The binder covers a patch of strands and loops on a FeoA-like domain from Bacillota, where the two ends of the chain lie together and small nonpolar spots sit among charged side chains.

Target: MKTLKEAKVKETVIVTAVHGSGAIKRRVMDMGITKGVQIYVRKVAPLGDPIEITVRNYELSIRKADAEIIQVETA

Starting antibody Fv: VH: QVHLVQSGAEVKKPGASVKVSCKASGYTFGNNLIHWVRQAPGQRLEWMGWILPQDGTTRYSQKFQDRVTITRDTSASTAYMELSSLRSEDTAVYYCALEVLIDDHTIIDIWGQGTMVTVSS VL: DIVMTQSPDSLAVSLGERATINCKSSQNLLNRYTGKNYLAWYQQKPGQPPKLLFYWASTRASGVPDRFSGSGSGTDFTLTISSLQAEDVAVYYCHQDYSLRITFGGGTKVEIK

A model of the two together, with the target as the first chain:
Amino acid sequence: MKTLKEAKVKETVIVTAVHGSGAIKRRVMDMGITKGVQIYVRKVAPLGDPIEITVRNYELSIRKADAEIIQVETA
Amino acid sequence: QVHLVQSGAEVKKPGASVKVSCKASGYTFGNNLIHWVRQAPGQRLEWMGWILPQDGTTRYSQKFQDRVTITRDTSASTAYMELSSLRSEDTAVYYCALEVLIDDHTIIDIWGQGTMVTVSS
Amino acid sequence: DIVMTQSPDSLAVSLGERATINCKSSQNLLNRYTGKNYLAWYQQKPGQPPKLLFYWASTRASGVPDRFSGSGSGTDFTLTISSLQAEDVAVYYCHQDYSLRITFGGGTKVEIK
């Protein structure tokens, strides 16, 4: 089982599930991170947090704690 | 009500291609995986692939990846499955199927009526 | 890919008797974060698309009669019909969606003896 936290820079992954409950899960899913979505890891900040990603045609930063609830597979 | 309506039956010769359509209604098209699953007469269900209509992301079965293409037309709320280089073994009913959110889990729950594709000389 | 193996391939059961269908996966289907097994059961009658019976191994889908039950965890799963009725004659498939490359079992045909 692999999460977005464990994806490498310049890796493309596909979301298999978003885990957890409550506000964190809803926030992640509201950003468009749902089953089947492609995520490209652009870079990781010097301290390992946040993680800079591309989802479809937009870029966003995601905290390491949020990335831990995003289960992925290599594209 | 959520519906998947597929295009009609097809008869094809070996070597041809077939493109089956799957029109969705009764929900907001785009956010749920649409699968294609086939079943030869008297045989098991075989998964062919899926598409996420919102961004066009696909994943294919290893068996079919060299011959199948799954696409969508968002403005028509329609997914398509095209299978090329047809052989008699491709004679089957082809289903589209939609994942639905149930109890915070997405799973196939809605199926199209099926499209019979017959490949014969 | 995750291989799903069903047994038996076919099963003949007298009306009112118990039918038991087994499914084995090549990988553990238990998601450690949710505590759920990503195993589903589908029923397919002739000329019809499949119908969802269970998800998460043991959670009954809407409209599924109480005589059906799903059990098991990890790699070994069971679908049981406690008292077979005529309308239960069908082929039953297990299915995993633990991976994005989903797979179905080979099916178990249930007939009246």

Binder residues carry HC or LC for the heavy or light chain, and unprefixed residues are the target's. Numbering is sequential along each chain. Structures and outcomes alike are computed, so a prediction rather than an experiment settles every verdict. Each step is compared with the incumbent, the best design so far.

## Step 1: LC S99R

LC S99R, in CDR-L3, is favored by the calculation and becomes the incumbent. The serine's hydrogen bond to E73 gives way to arginine packing against that glutamate. Greater reach and a complementary charge may help, although no salt bridge appears.

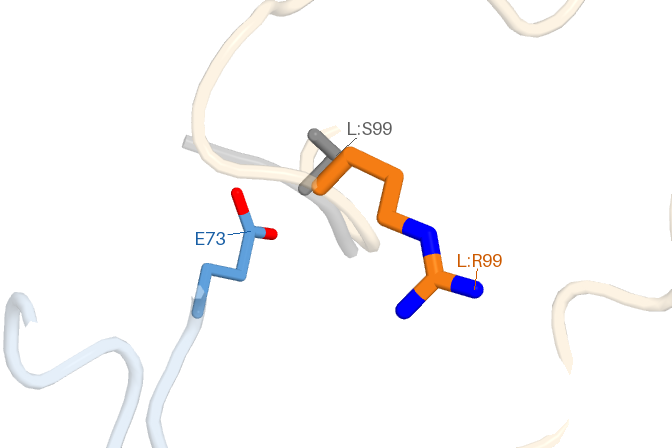
LC S99R near E73, with the old side chain gray, the new one orange and target residues blue. Here and below, any dashes link polar atoms that lie close in one sampled model; a bond that most other predictions lack is treated as absent in the text.

## Step 2: LC R32S and T34D

The calculation strongly favors this CDR-L1 pair, which is carried forward. LC R32 only grazes M1, and serine makes no lasting contact, while LC D34 rests more fully on H19 than threonine does. Aspartate may suit the histidine, but neither substitution can be credited alone.

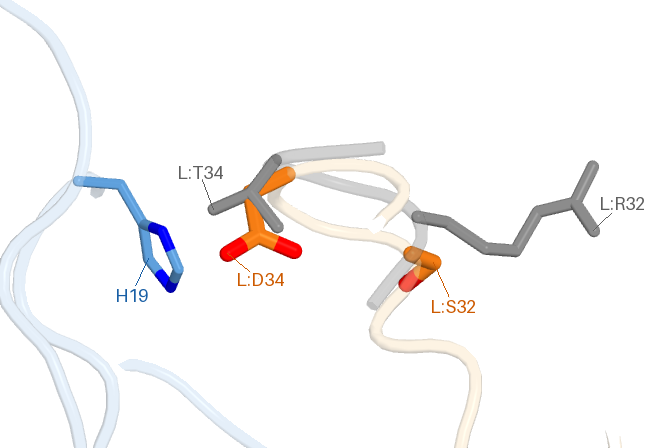
LC T34D and R32S, shown with H19.

## Step 3: HC E99S, LC Y33T and LC R99Y

This trio is strongly disfavored. It replaces a CDR-H3 salt bridge to K35, a CDR-L1 ring lying on T3, H19 and Q71, and an arginine that now rests on M1. The variant cannot be placed reliably on the target, so its contacts are unknown.

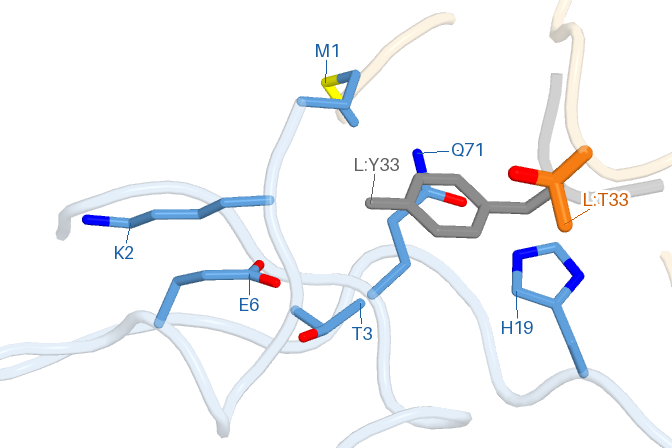
LC Y33T laid onto the earlier design's pose, near M1, T3, H19 and Q71.

## Step 4: HC L33V, Q54E and R59K

The calculation disfavors these substitutions in CDR-H1 and CDR-H2. Valine barely reaches K35, where leucine packs. Lysine loses arginine's salt bridge to E73 and hydrogen bond to the T74 backbone. HC E54 gains a salt bridge to R56, apparently too little to compensate.

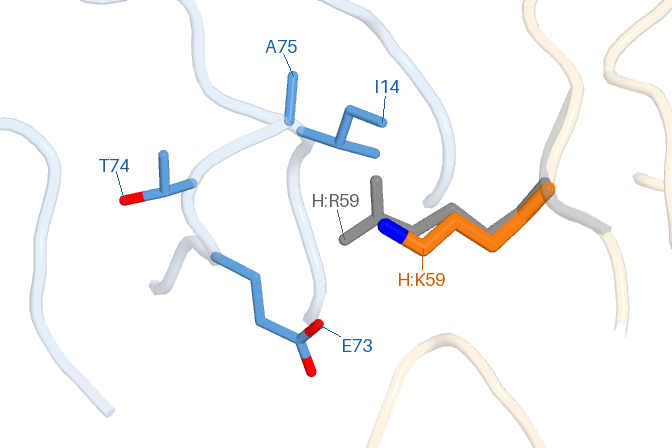
HC R59K with E73, T74 and A75.

## Step 5: HC D104Y

HC D104Y, in CDR-H3, is disfavored. Tyrosine packs and hydrogen-bonds at K25 and R26, but gives up the salt bridge to K25. This basic patch seems to prefer a negative charge to extra bulk.

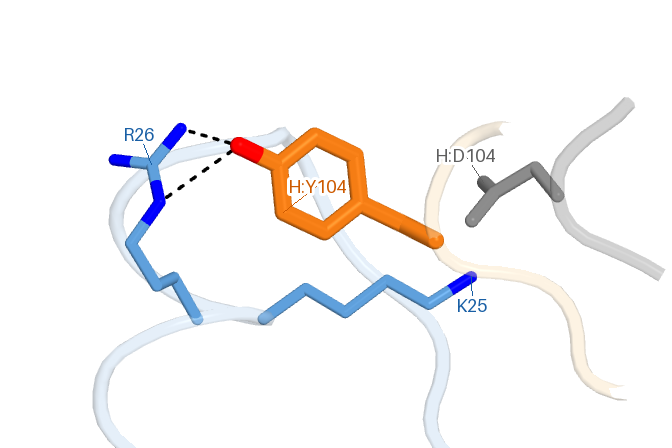
HC D104Y beside K25 and R26.

## Step 6: LC R99T

The calculation disfavors LC R99T. Arginine lies against M1, whereas threonine only brushes E73, probably because it is too short to reach the methionine.

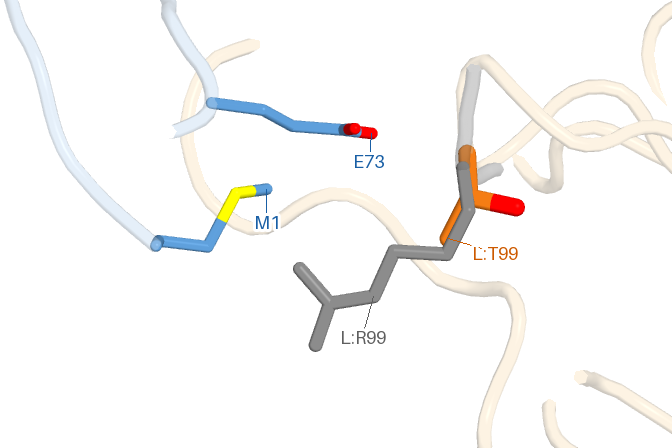
LC R99T with M1 and E73.

## Step 7: LC L100V

LC L100V, in CDR-L3, is heavily disfavored. Leucine packs on I14, T16 and E73. Valine keeps the E73 packing and backbone hydrogen bond but loses I14 and T16, and HC R59 lets go of E73 and T74. Leucine's extra carbon appears to help seat this whole region.

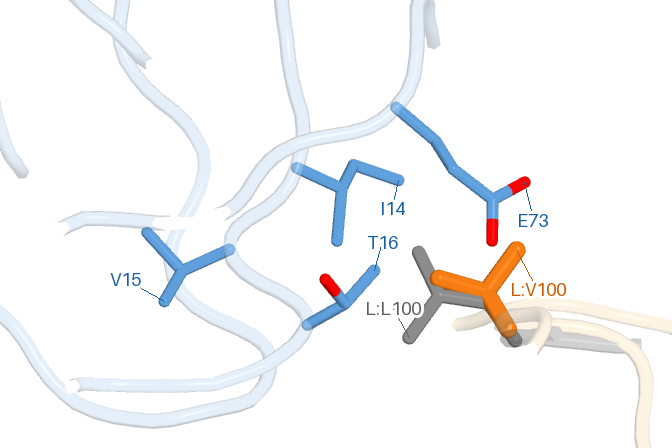
LC L100V facing I14, T16 and E73.

## Step 8: LC R99S

Restoring the original serine with LC R99S is disfavored. Packing on M1 gives way to a faint touch on E73, as with threonine, suggesting that small polar residues offer too little here.

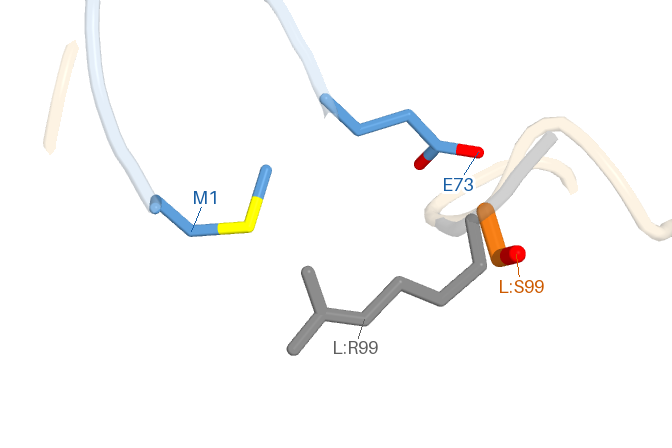
LC R99S with M1 and E73.

## Step 9: LC Y33F

The calculation is indifferent to LC Y33F, so the incumbent stays. Phenylalanine keeps T3 and H19 and exchanges Q71 for M1. The tyrosine hydroxyl looks dispensable.

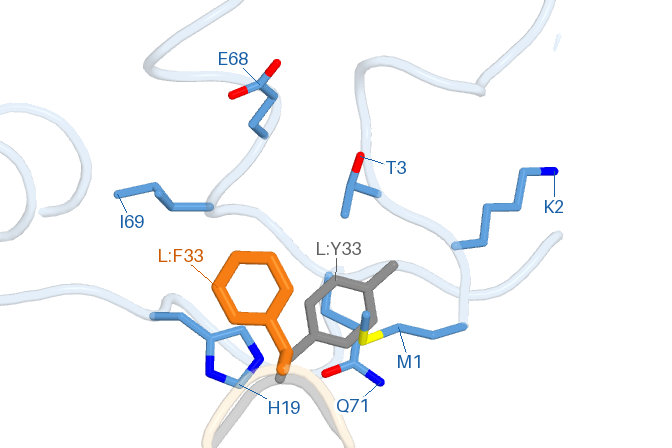
LC Y33F among M1, T3, H19 and Q71.

## Step 10: HC N31Q and LC N31L

This pair is neutral and is not kept. In CDR-H1, glutamine skims the target much as asparagine does. In CDR-L1, leucine trades a hydrogen bond to Q71 for nonpolar packing on M1, possibly an even exchange.

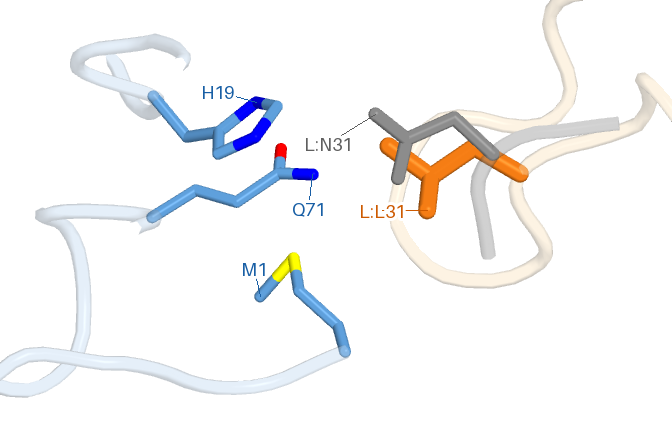
LC N31L with M1, H19 and Q71.

## Step 11: HC L52Y, HC Q54G and LC Y33F

Together these are neither favored nor disfavored, and the incumbent stands. In CDR-H2, tyrosine preserves leucine's packing on G36 and V37 and adds hydrogen bonds to T34 and R56, perhaps replacing the hold on R56 that glycine gives up. LC F33 keeps the ring's contacts and adds M1.

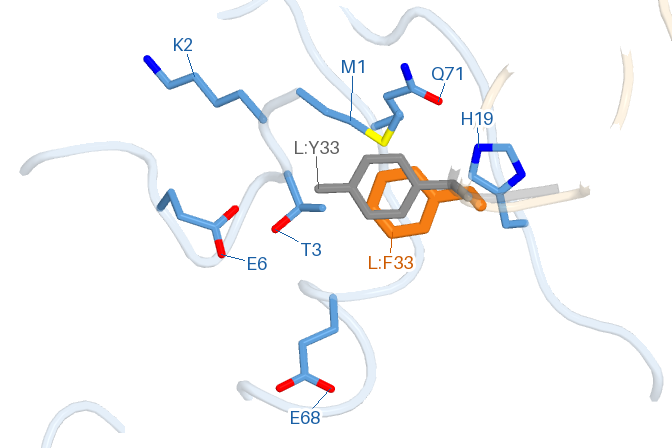
LC Y33F near M1, T3, H19 and Q71.

## Step 12: LC Y33F and R99Y

The calculation disfavors this combination. LC F33 again covers M1, T3 and H19, while LC Y99 packs on E73 in place of arginine's M1. Since LC Y33F alone is neutral, losing the arginine is the likelier cause.

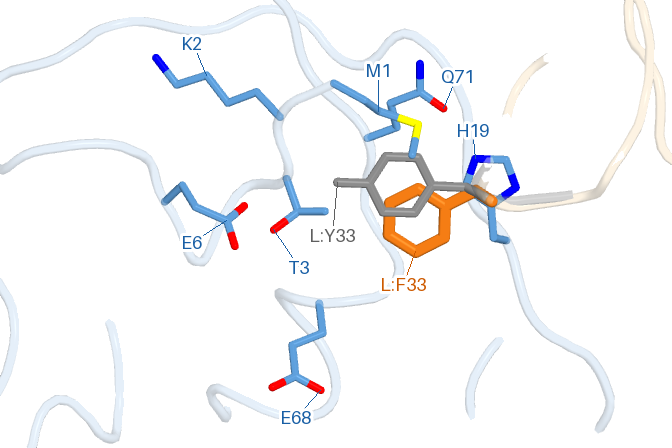
LC Y33F with M1, T3 and H19.

## Step 13: LC N31Q and Y33Q

These glutamines are disfavored. LC Q31 keeps the hydrogen bond to Q71, and both pack on M1 and H19. LC Q33 bonds to the E68 backbone but leaves T3 and Q71, and the HC D104 salt bridge to K25 disappears. A flexible amide may be a poor substitute for a flat ring, though the substitutions are not separated.

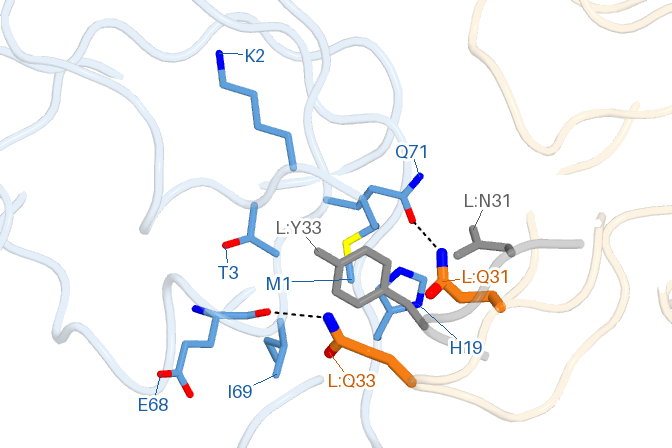
LC Y33Q and N31Q around M1, H19, E68 and Q71.

## Step 14: LC Y98L

LC Y98L, in CDR-L3, is favored and gives a new incumbent. Tyrosine packs on M1, while leucine only grazes M1 and E73. Elsewhere, LC Y33 gains K2 and HC E99 packs on K35. The smaller side chain may let other residues settle closer.

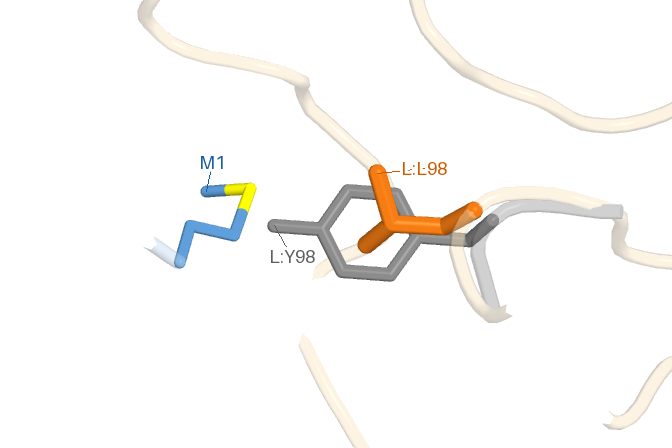
LC Y98L beside M1.

## Step 15: LC D97G and L100W

The calculation strongly disfavors this CDR-L3 pair. Glycine drops a light touch on K35, and tryptophan holds E73 but loses I14 and T16. The binder shifts, breaking the salt bridges from HC R59 to E73 and HC D104 to K25. Tryptophan may be too bulky, though glycine could also loosen the loop.

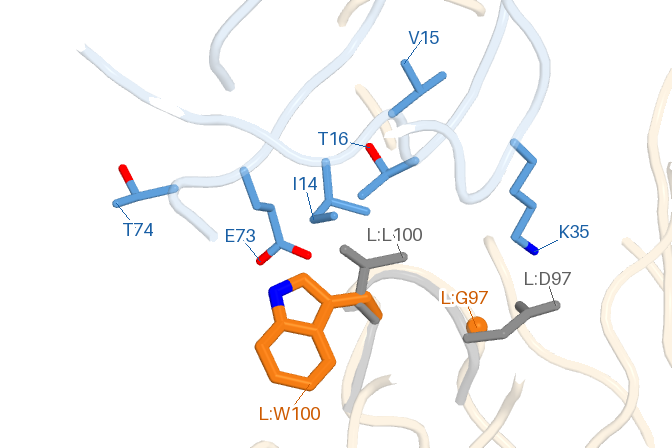
LC L100W and D97G with I14, T16, K35 and E73.

## Step 16: HC E99S

HC E99S leaves the prediction about level and is not adopted. Serine loses both the packing and the salt bridge at K35, so these seem to matter little. That points toward the LC substitutions in step 3, although the incumbent has since changed.

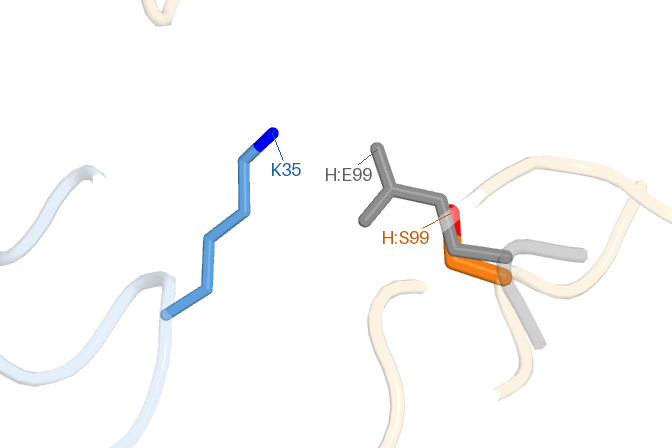
HC E99S near K35.

## Step 17: HC L33V and D104K

This pairing is disfavored by the calculation. Valine again retreats from K35, and lysine replaces the salt bridge to K25 with glancing contact at S21 and K25. Like charges plausibly repel, but valine may share the cost.

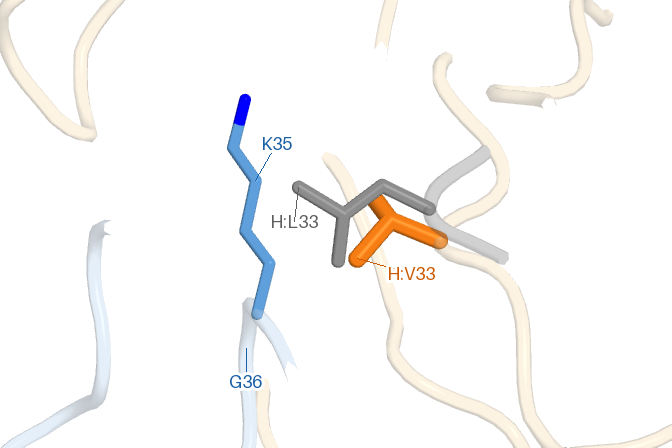
HC L33V with K35 and G36.

## Step 18: HC N31D, HC L101N and LC I102T

The calculation favors this trio, and it is kept. HC position 31 moves from grazing R56 to grazing T34. The other positions, in CDR-H3 and CDR-L3, make no lasting target contact before or after. The contacts do not explain the gain.

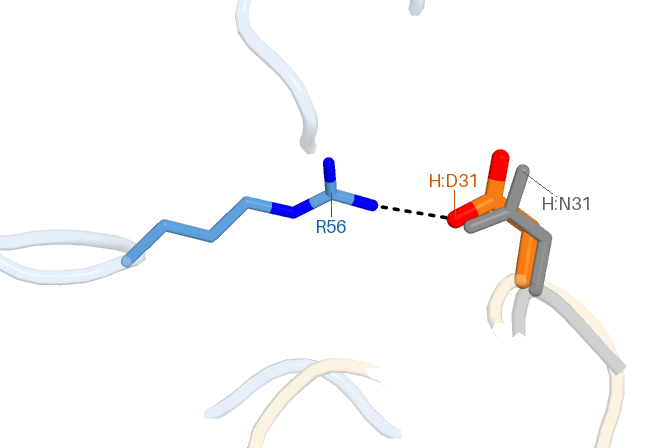
HC N31D with R56.

## What the target wants

The design from step 18 is the overall best, strongly favored over the start and with a confidently predicted interface. It carries LC R32S, T34D, Y98L, S99R and I102T, plus HC N31D and L101N.

Final design: VH: QVHLVQSGAEVKKPGASVKVSCKASGYTFGDNLIHWVRQAPGQRLEWMGWILPQDGTTRYSQKFQDRVTITRDTSASTAYMELSSLRSEDTAVYYCALEVNIDDHTIIDIWGQGTMVTVSS VL: DIVMTQSPDSLAVSLGERATINCKSSQNLLNSYDGKNYLAWYQQKPGQPPKLLFYWASTRASGVPDRFSGSGSGTDFTLTISSLQAEDVAVYYCHQDLRLRTTFGGGTKVEIK

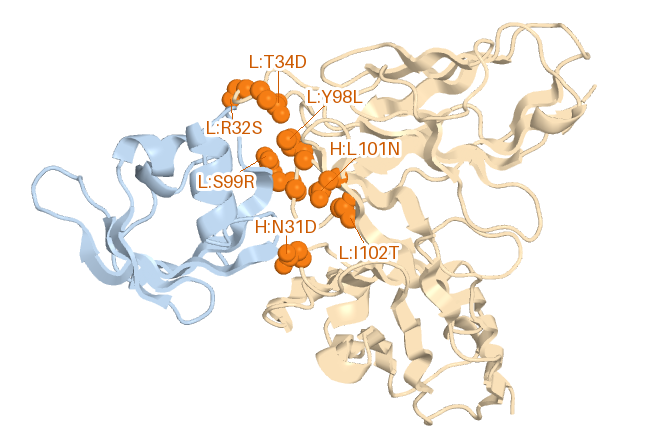
The final complex, with the target pale blue, the binder pale orange and side chains that differ from the start as orange spheres.

The predictions favor leucine at LC 100, covering I14 and T16 while its backbone bonds to E73. They favor an aromatic ring at LC 33 over T3 and H19, and aspartate at HC 104 opposite K25. Arginine is preferred at LC 99, although it has no steady contact in the final model. Leucine is favored over tyrosine at LC 98, and serine at LC 32 with aspartate at LC 34 is favored as a pair.

HC L33, W50 and L52 supply nonpolar cover for K35, G36 and V37, though their individual worth is untested. The K35 salt bridge and the hydrogen bonds from HC Q54 and LC N31 look negotiable.

The predictions argue against shortening LC L100, putting small polar residues at LC 99, or giving up the negative charge facing K25. From combined substitutions, they also caution against tryptophan at LC 100, valine at HC 33 and removing the ring at LC 33.